The target was a lytic polysaccharide monooxygenase from Calocera, or possibly one domain of it: MLFSTIATCILALTTSALGQKMQFCYPPPGTTVTAGQPFTISLNEANSLTGWTDIGVAIGMRSCPSGNCIQASVDDGIGFAPFLQIDTSFQATDHGPGGPENCNLYGNVTVTLPEGTSGEVQLAVAHYYIIGASDIPGIDVSSILLNVV

The starting design was a minibinder of 66 residues: MEIKVKKYLIEAVDENGEKYTYIRIVLEKHGKTYYIYFYKDDDDKYKVEFTLDESLPNEIKKEEID

Structure prediction before any mutation:
């Protein structure tokens, strides 16, 4: 009947606290890219307070006409088969004040979407990282809408 | 500081005897080992998982990939 005392320990975990959220410095939302042609995405690490260690990124895509599709997340995935691109050498570095506005700390990934891809696409990135001396593993997922020709 | 990375295409069998595949990435960094998994769920969505523990379902074939 009663289940009772679980909430207390979760408080410490939910404050995992400083929250890592990757943002797209480039390209702008709605940018047109060409299927089969490489393009660069620049991924910012918005949390500047910690010793985050980048482990890697995974990139997926799904059709997203008018922005109307399942939102990428850990629970809902990063896209549909067959497109999956994995970069295990990703590392955000400090580009200083000469970088894009609000994007001093970022890394670049070159992406090539499959030939035949067209229309509005949600491009999603899962970022794998560890936090601090305790090596707490984390994932965050961010996405952007692109137009593909 | 360099990450040592190995990538595997894994074929496994679920509890119903059905075969499936996934990608396992084994990363060594700072003397620790990390595991990243990419697999398709029943709806063909690419799901992702990151863990410190290698324990996984009944693997029947492992092929290292580039």
């Amino acid at each position: 009947m009663l289940f009772s005392t679980i909430a207390t320990c979760i408080l410490a975990l939910t404050t995992s606290a400083l929250g890592q959220k990757m943002q797209f410095c480039y390209p702008p939302p709605g940018t047109t890219v060409t299927a089969g042609q490489p393009f660069t995405i620049s991924l910012n690490e918005a949390n500047s307070l910690t010793g985050w260690t980048d482990i890697g990124v995974a990139i997926g895509m799904r059709s997203c006409p008018s922005g109307n599709c399942i939102q990428a997340s850990v629970d809902d995935g990063i896209g549909f088969a067959p497109f999956l691109q994995i970069d295990t050498s990703f590392q955000a570095t400090d580009h200083g004040p000469g970088g894009p506005e609000n994007c001093n700390l970022y890394g670049n990934v070159t992406v090539t979407l499959p030939e035949g891809t067209s229309g509005e696409v949600q491009l999603a990135v899962a970022h794998y990282y560890i936090i601090g001396a305790s090596d707490i593993p984390g994932i965050d997922v961010s996405s952007i809408l692109l137009n593909v020709v | 500081m360099e990450i040592k990375v190995k990538k595997y295409l894994i074929e496994a069998v679920d509890e119903n005897g059905e075969k499936y595949t996934y990608i396992r990435i084994v990363l060594e960094k700072h003397g620790k080992t990390y595991y990243i998994y990419f697999y398709k769920d029943d709806d063909d969505k690419y799901k992702v998982e990151f863990t410190l523990d290698e324990s996984l379902p009944n693997e029947i074939k492992k092929e290292e990939i580039d």

Every structure and binding outcome described here was predicted by computer, and none was measured.

The site was a largely hydrophobic stretch of target strands, including I55, I86, Y128 and I130. On one side lay a target loop running from D75 to L84, and on the other lay the acidic target residue D135. The starting binder covered the hydrophobic surface with I25 and L27 from its second strand, Y34, I36 and F38 from its third, and V48 and F50 from its fourth. Binder D44 and Y46 tied the fourth strand to the target loop through hydrogen bonds between the two backbones. Each variant was built on the best design so far and compared with it.

The first variant carried I36→V, in the binder's third strand, and computed binding went up. Valine is branched at the β carbon like isoleucine and suits a strand equally well, but it is one carbon smaller. Both rested against target Y128, so the differences lay elsewhere. Binder Y34 gained contact with target D135 and binder L52 with target P137, while other contacts lapsed, including a hydrogen bond from binder K29 to the backbone of target D54. The smaller side chain may have let the sheet settle more comfortably. V36 was carried forward.

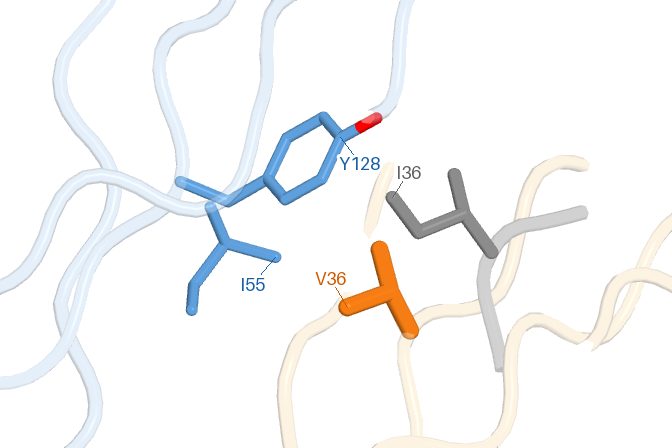
The I36→V edit beside target I55 and Y128, with the old side chain in gray, the new one in orange and target residues in blue. Here and below, any dashes link polar atoms that lie close in one sampled model; a bond that most other predictions lack is treated as absent in the text.

Y39→H, farther along the same strand, gave a poorer predicted binder. Neither tyrosine nor histidine held a steady contact with the target, so the contacts did not explain the loss. The larger ring may have helped support the binder's own fold, and Y39 stayed.

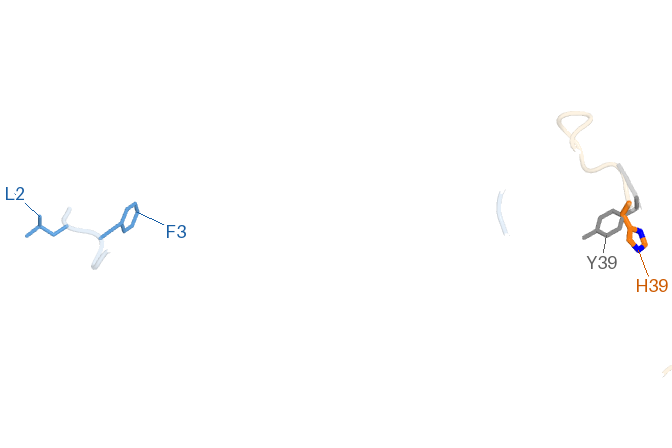
The Y39→H edit, shown with target L2 and F3.

With I3→L, in a loop near the binder's amino terminus, the prediction was essentially unchanged. Isoleucine had only grazed target T53, D54 and I55, whereas leucine settled against I55. Binder K29 also gained a hydrogen bond to target T53, but binder L52 left target P137. These changes may have offset one another, and the edit was not kept.

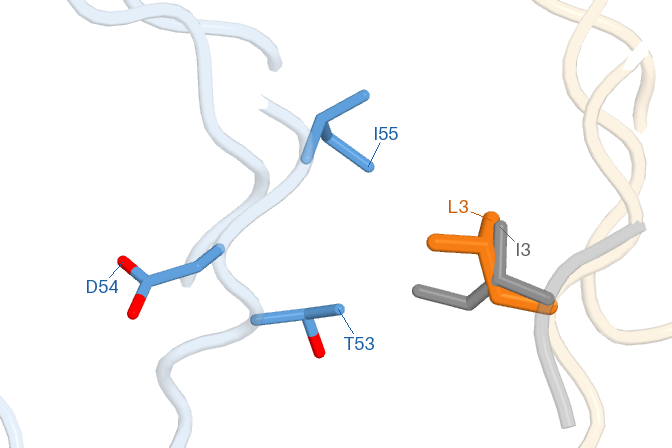
The I3→L edit next to target T53, D54 and I55.

D41→Y replaced a third-strand acid with an aromatic ring and came out about level in the prediction. Neither residue engaged the target steadily, although the binder shifted on the site. Binder I23 exchanged target I86 for F80 and L84, binder I3 replaced I25 against target T88, and binder L27 lost target I55. The rearrangement brought no clear advantage, so D41 remained.

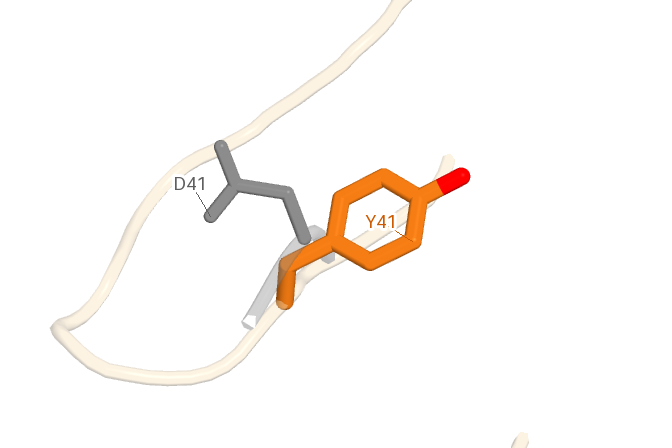
The D41→Y edit, with the old binder laid onto the new pose and no target residue near enough to be drawn.

Computed binding went down with F38→P, in the third strand. The phenylalanine had reached target A58, L84, I86 and Y128, of which proline retained only L84 and I86. Proline also lacks an amide hydrogen and restricts the backbone, which generally makes it a poor fit within a β sheet. Either lost packing or a disturbed strand could have been responsible, and this variant alone could not separate them. It was discarded.

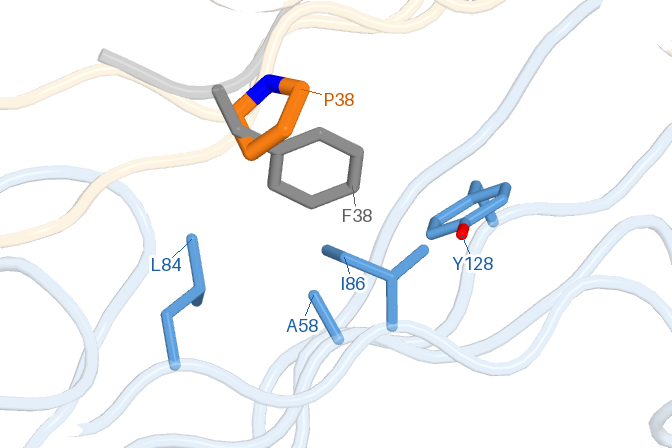
The F38→P edit among target A58, L84, I86 and Y128.

The variant D41→S came out behind in the prediction. Serine, like aspartate, made no lasting contact with the target. Elsewhere, binder K45 gained a salt bridge to target D76, while binder K47 lost its hydrogen bond to the backbone of target D75 and binder F50 lost target I139. These mixed changes offered no clear cause, and removal of the charge was an unlikely explanation by itself, since tyrosine had been tolerated here. D41 was again retained.

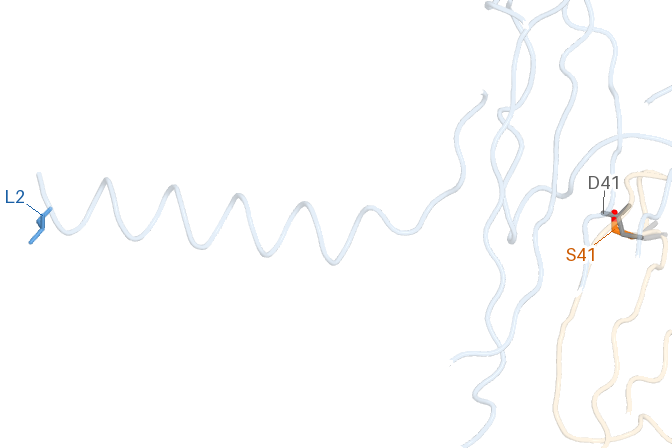
The D41→S edit, shown with target L2.

K7→F, in the first strand, made a poorer predicted binder. The lysine had only brushed target I86, a hydrophobic residue that could in principle partner a phenyl ring. However, the variant could not be placed on the target with confidence, so the new contacts and the reason for the decline remained uncertain. The edit was dropped.

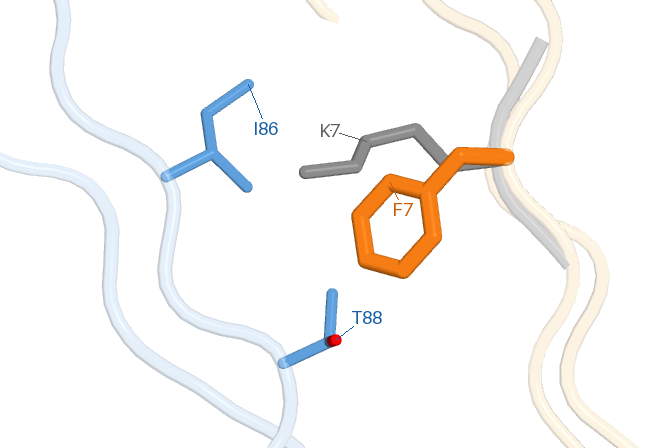
The K7→F edit near target I86 and T88, with the variant laid onto the earlier design's pose.

When the third strand received Y39→Q, computed binding went down. Glutamine had no more of a steady target contact than tyrosine, but the binder moved. Binder I25 came away from target T88, binder F38 from target Y128, and binder K47 from the backbone of target D75. With both histidine and glutamine faring worse, it seemed plausible that Y39 helped indirectly to hold the binding surface in shape, and it was left in place.

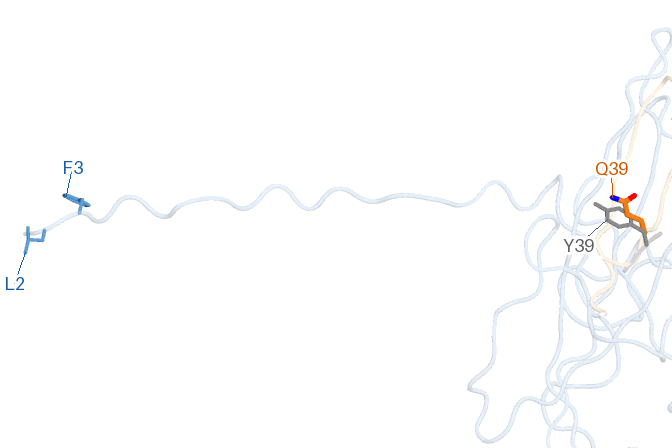
The Y39→Q edit, shown with target L2 and F3.

K29→Y, at the end of the second strand, came out far ahead in the prediction. In the best design so far, the lysine had made only glancing contact with target T53, I130 and D135. Tyrosine lay against all of them and formed a hydrogen bond to T53. Its broad ring and polar hydroxyl probably suited this border, where hydrophobic and polar target residues met.

The neighboring contacts changed as well. Binder H30 gained packing and a hydrogen bond with target D135, and binder Y34 traded its earlier contacts with that aspartate for a hydrogen bond to its backbone. The large gain may therefore have reflected a better fit along this whole edge, despite the loss of contact between binder I25 and target T88. Y29 joined V36 in the best design so far.

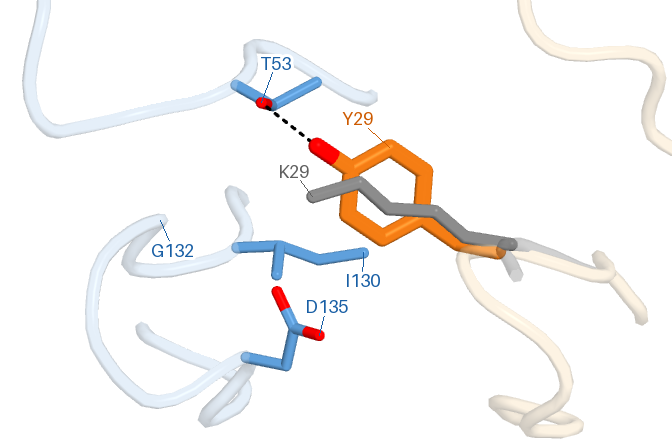
The K29→Y edit among target T53, I130, G132 and D135.

D44→A, in the fourth strand, left computed binding about where it was. The aspartate had used its backbone to form a hydrogen bond with the backbone of target A81, and alanine did the same. A bond between main chains can survive a change of side chain, which probably explained the tolerance. Binder K40 also came against target A81 without evident benefit, and the edit was not adopted.

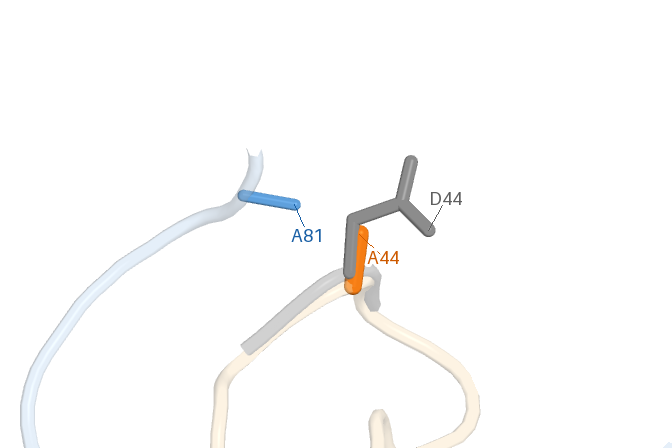
The D44→A edit beside target A81.

The second-strand edit Y20→Q made little difference to the prediction. Tyrosine had leaned on target L2, near the amino terminus, whereas glutamine found no steady partner. Meanwhile binder I25 regained target T88. Either the contact with target L2 was worth little or its loss was compensated, and Y20 stayed.

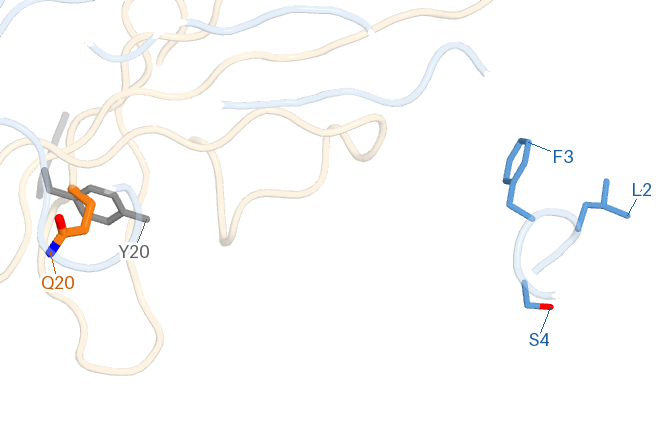
The Y20→Q edit near target L2, F3 and S4.

F38→I, in the third strand, produced a better predicted binder. Isoleucine kept target L84 and I86 while giving up A58 and Y128. Around it, binder I25 gained target T88, binder Y46 gained target I78 and binder V48 gained target A126, although binder K47 left target D76. A smaller, β-branched residue may have allowed its neighbors to fit more closely.

Proline at this position had touched the same target residues as isoleucine, with the opposite outcome. Although it was tested before Y29 was present, the comparison suggested that its fault lay in the backbone more than in the missing ring. I38 was carried forward with V36 and Y29.

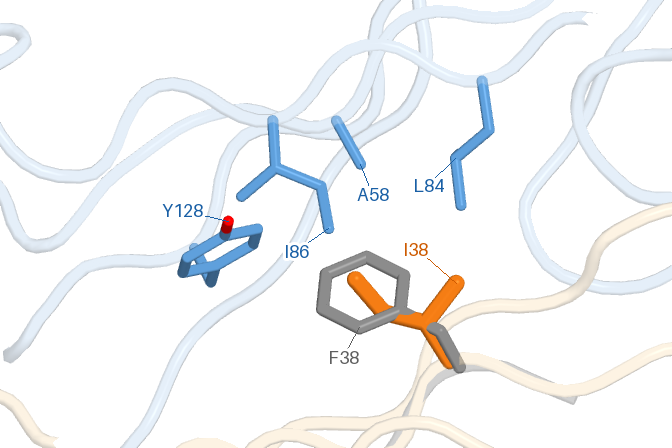
The F38→I edit among target A58, L84, I86 and Y128.

Trimming the same position further, by I38→V, gave roughly equal computed binding. Valine held on to target L84 but no longer reached I86. That contact thus appeared dispensable when the position kept a hydrophobic residue suited to a strand. With no clear gain from valine, the best design so far retained I38.

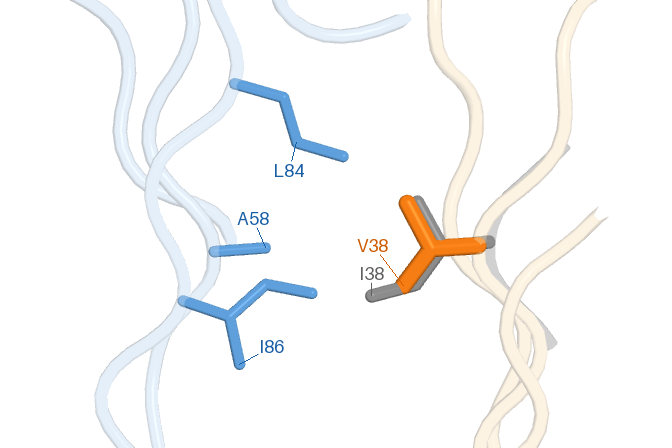
The I38→V edit beside target A58, L84 and I86.

H30→D, in the loop following binder Y29, came out behind in the prediction. Histidine had rested against target D135 and formed a hydrogen bond with it, whereas aspartate put one negative charge close to another. Binder Y29 also lost its contact with D135, although binder K32 moved against it. Repulsion and the lost hydrogen bond were the likely causes, and H30 was kept.

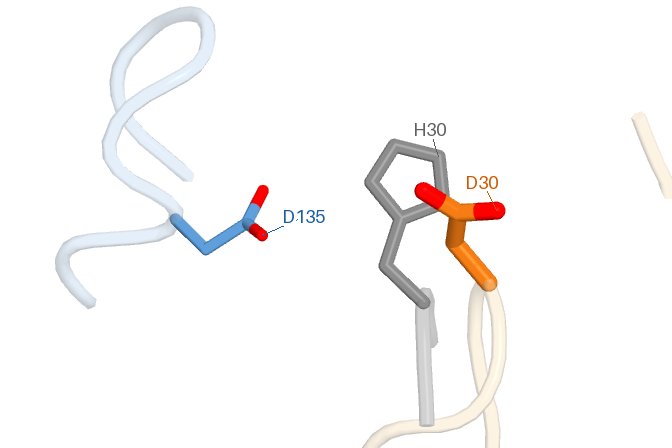
The H30→D edit beside target D135.

Computed binding held about steady with P57→V, in a loop toward the binder's carboxyl terminus. Proline had no persistent target contact, and valine merely skimmed target I6. So light a touch presumably buried too little hydrophobic surface to matter, and the edit was set aside.

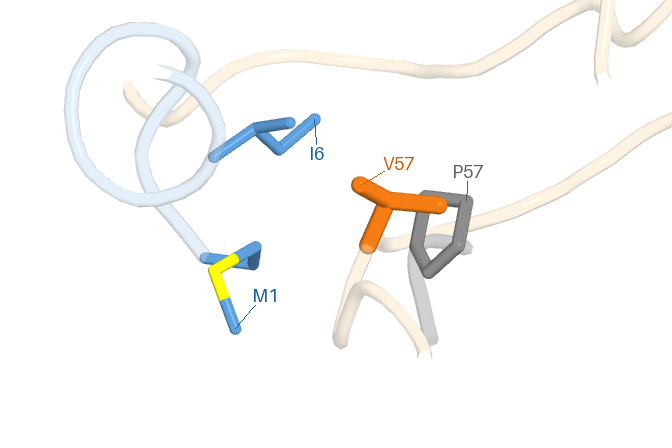
The P57→V edit, shown with target M1 and I6.

E15→D, in another binder loop, was neither a clearly better nor a poorer predicted binder. The edit shortened the side chain while preserving its charge, and neither acid engaged the target steadily. E15 remained.

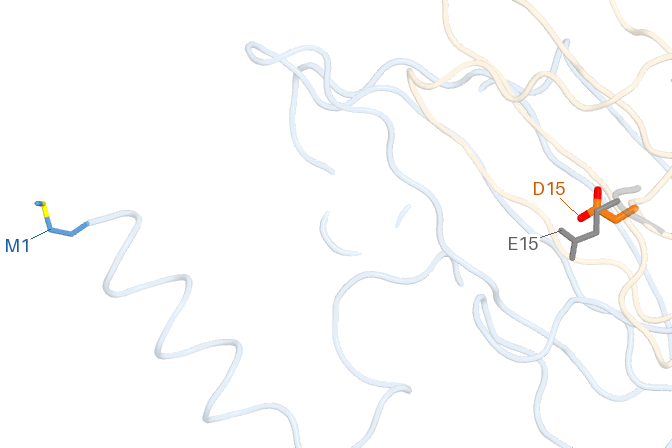
The E15→D edit, shown with target M1.

The best design overall was therefore K29→Y + I36→V + F38→I, a far better predicted binder than the start, with a confidently modelled interface. Its sequence was: MEIKVKKYLIEAVDENGEKYTYIRIVLEYHGKTYYVYIYKDDDDKYKVEFTLDESLPNEIKKEEID

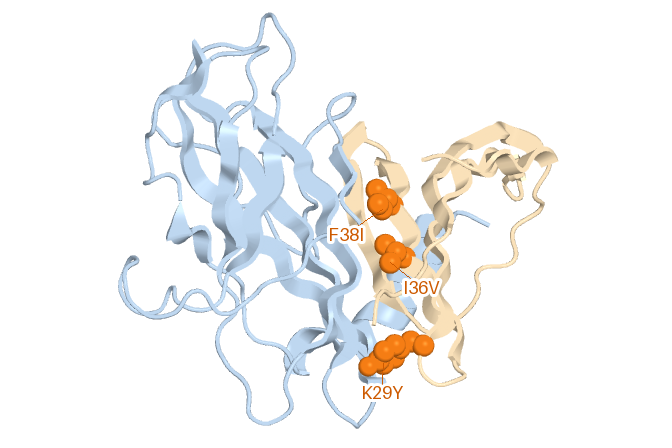
The final complex, with the target in pale blue, the binder in pale orange and the side chains changed by K29→Y + I36→V + F38→I as orange spheres.

Taken together, the predictions favored a binder that laid a hydrophobic sheet across the target strands and secured its edges with hydrogen bonds. At the center, they preferred modest, β-branched side chains: valine at binder position 36 against target Y128, and isoleucine or valine at position 38 against target L84. Binder V48 and F50 covered the surface around target Y128, while binder Y46 lay along the target loop and bonded to the backbone of I78 and G79. These three binder residues were never edited, so their importance was inferred from contacts alone. Binder position 44 contributed through its backbone and accepted either aspartate or alanine.

At the other edge, the predictions strongly favored tyrosine at binder position 29, spanning target T53, I130 and D135, and they preferred the hydrogen-bonding histidine beside it at position 30. They disfavored an acid facing target D135, proline in the strand at binder position 38 and, for less certain reasons, phenylalanine at position 7, serine at position 41, and histidine or glutamine in place of binder Y39.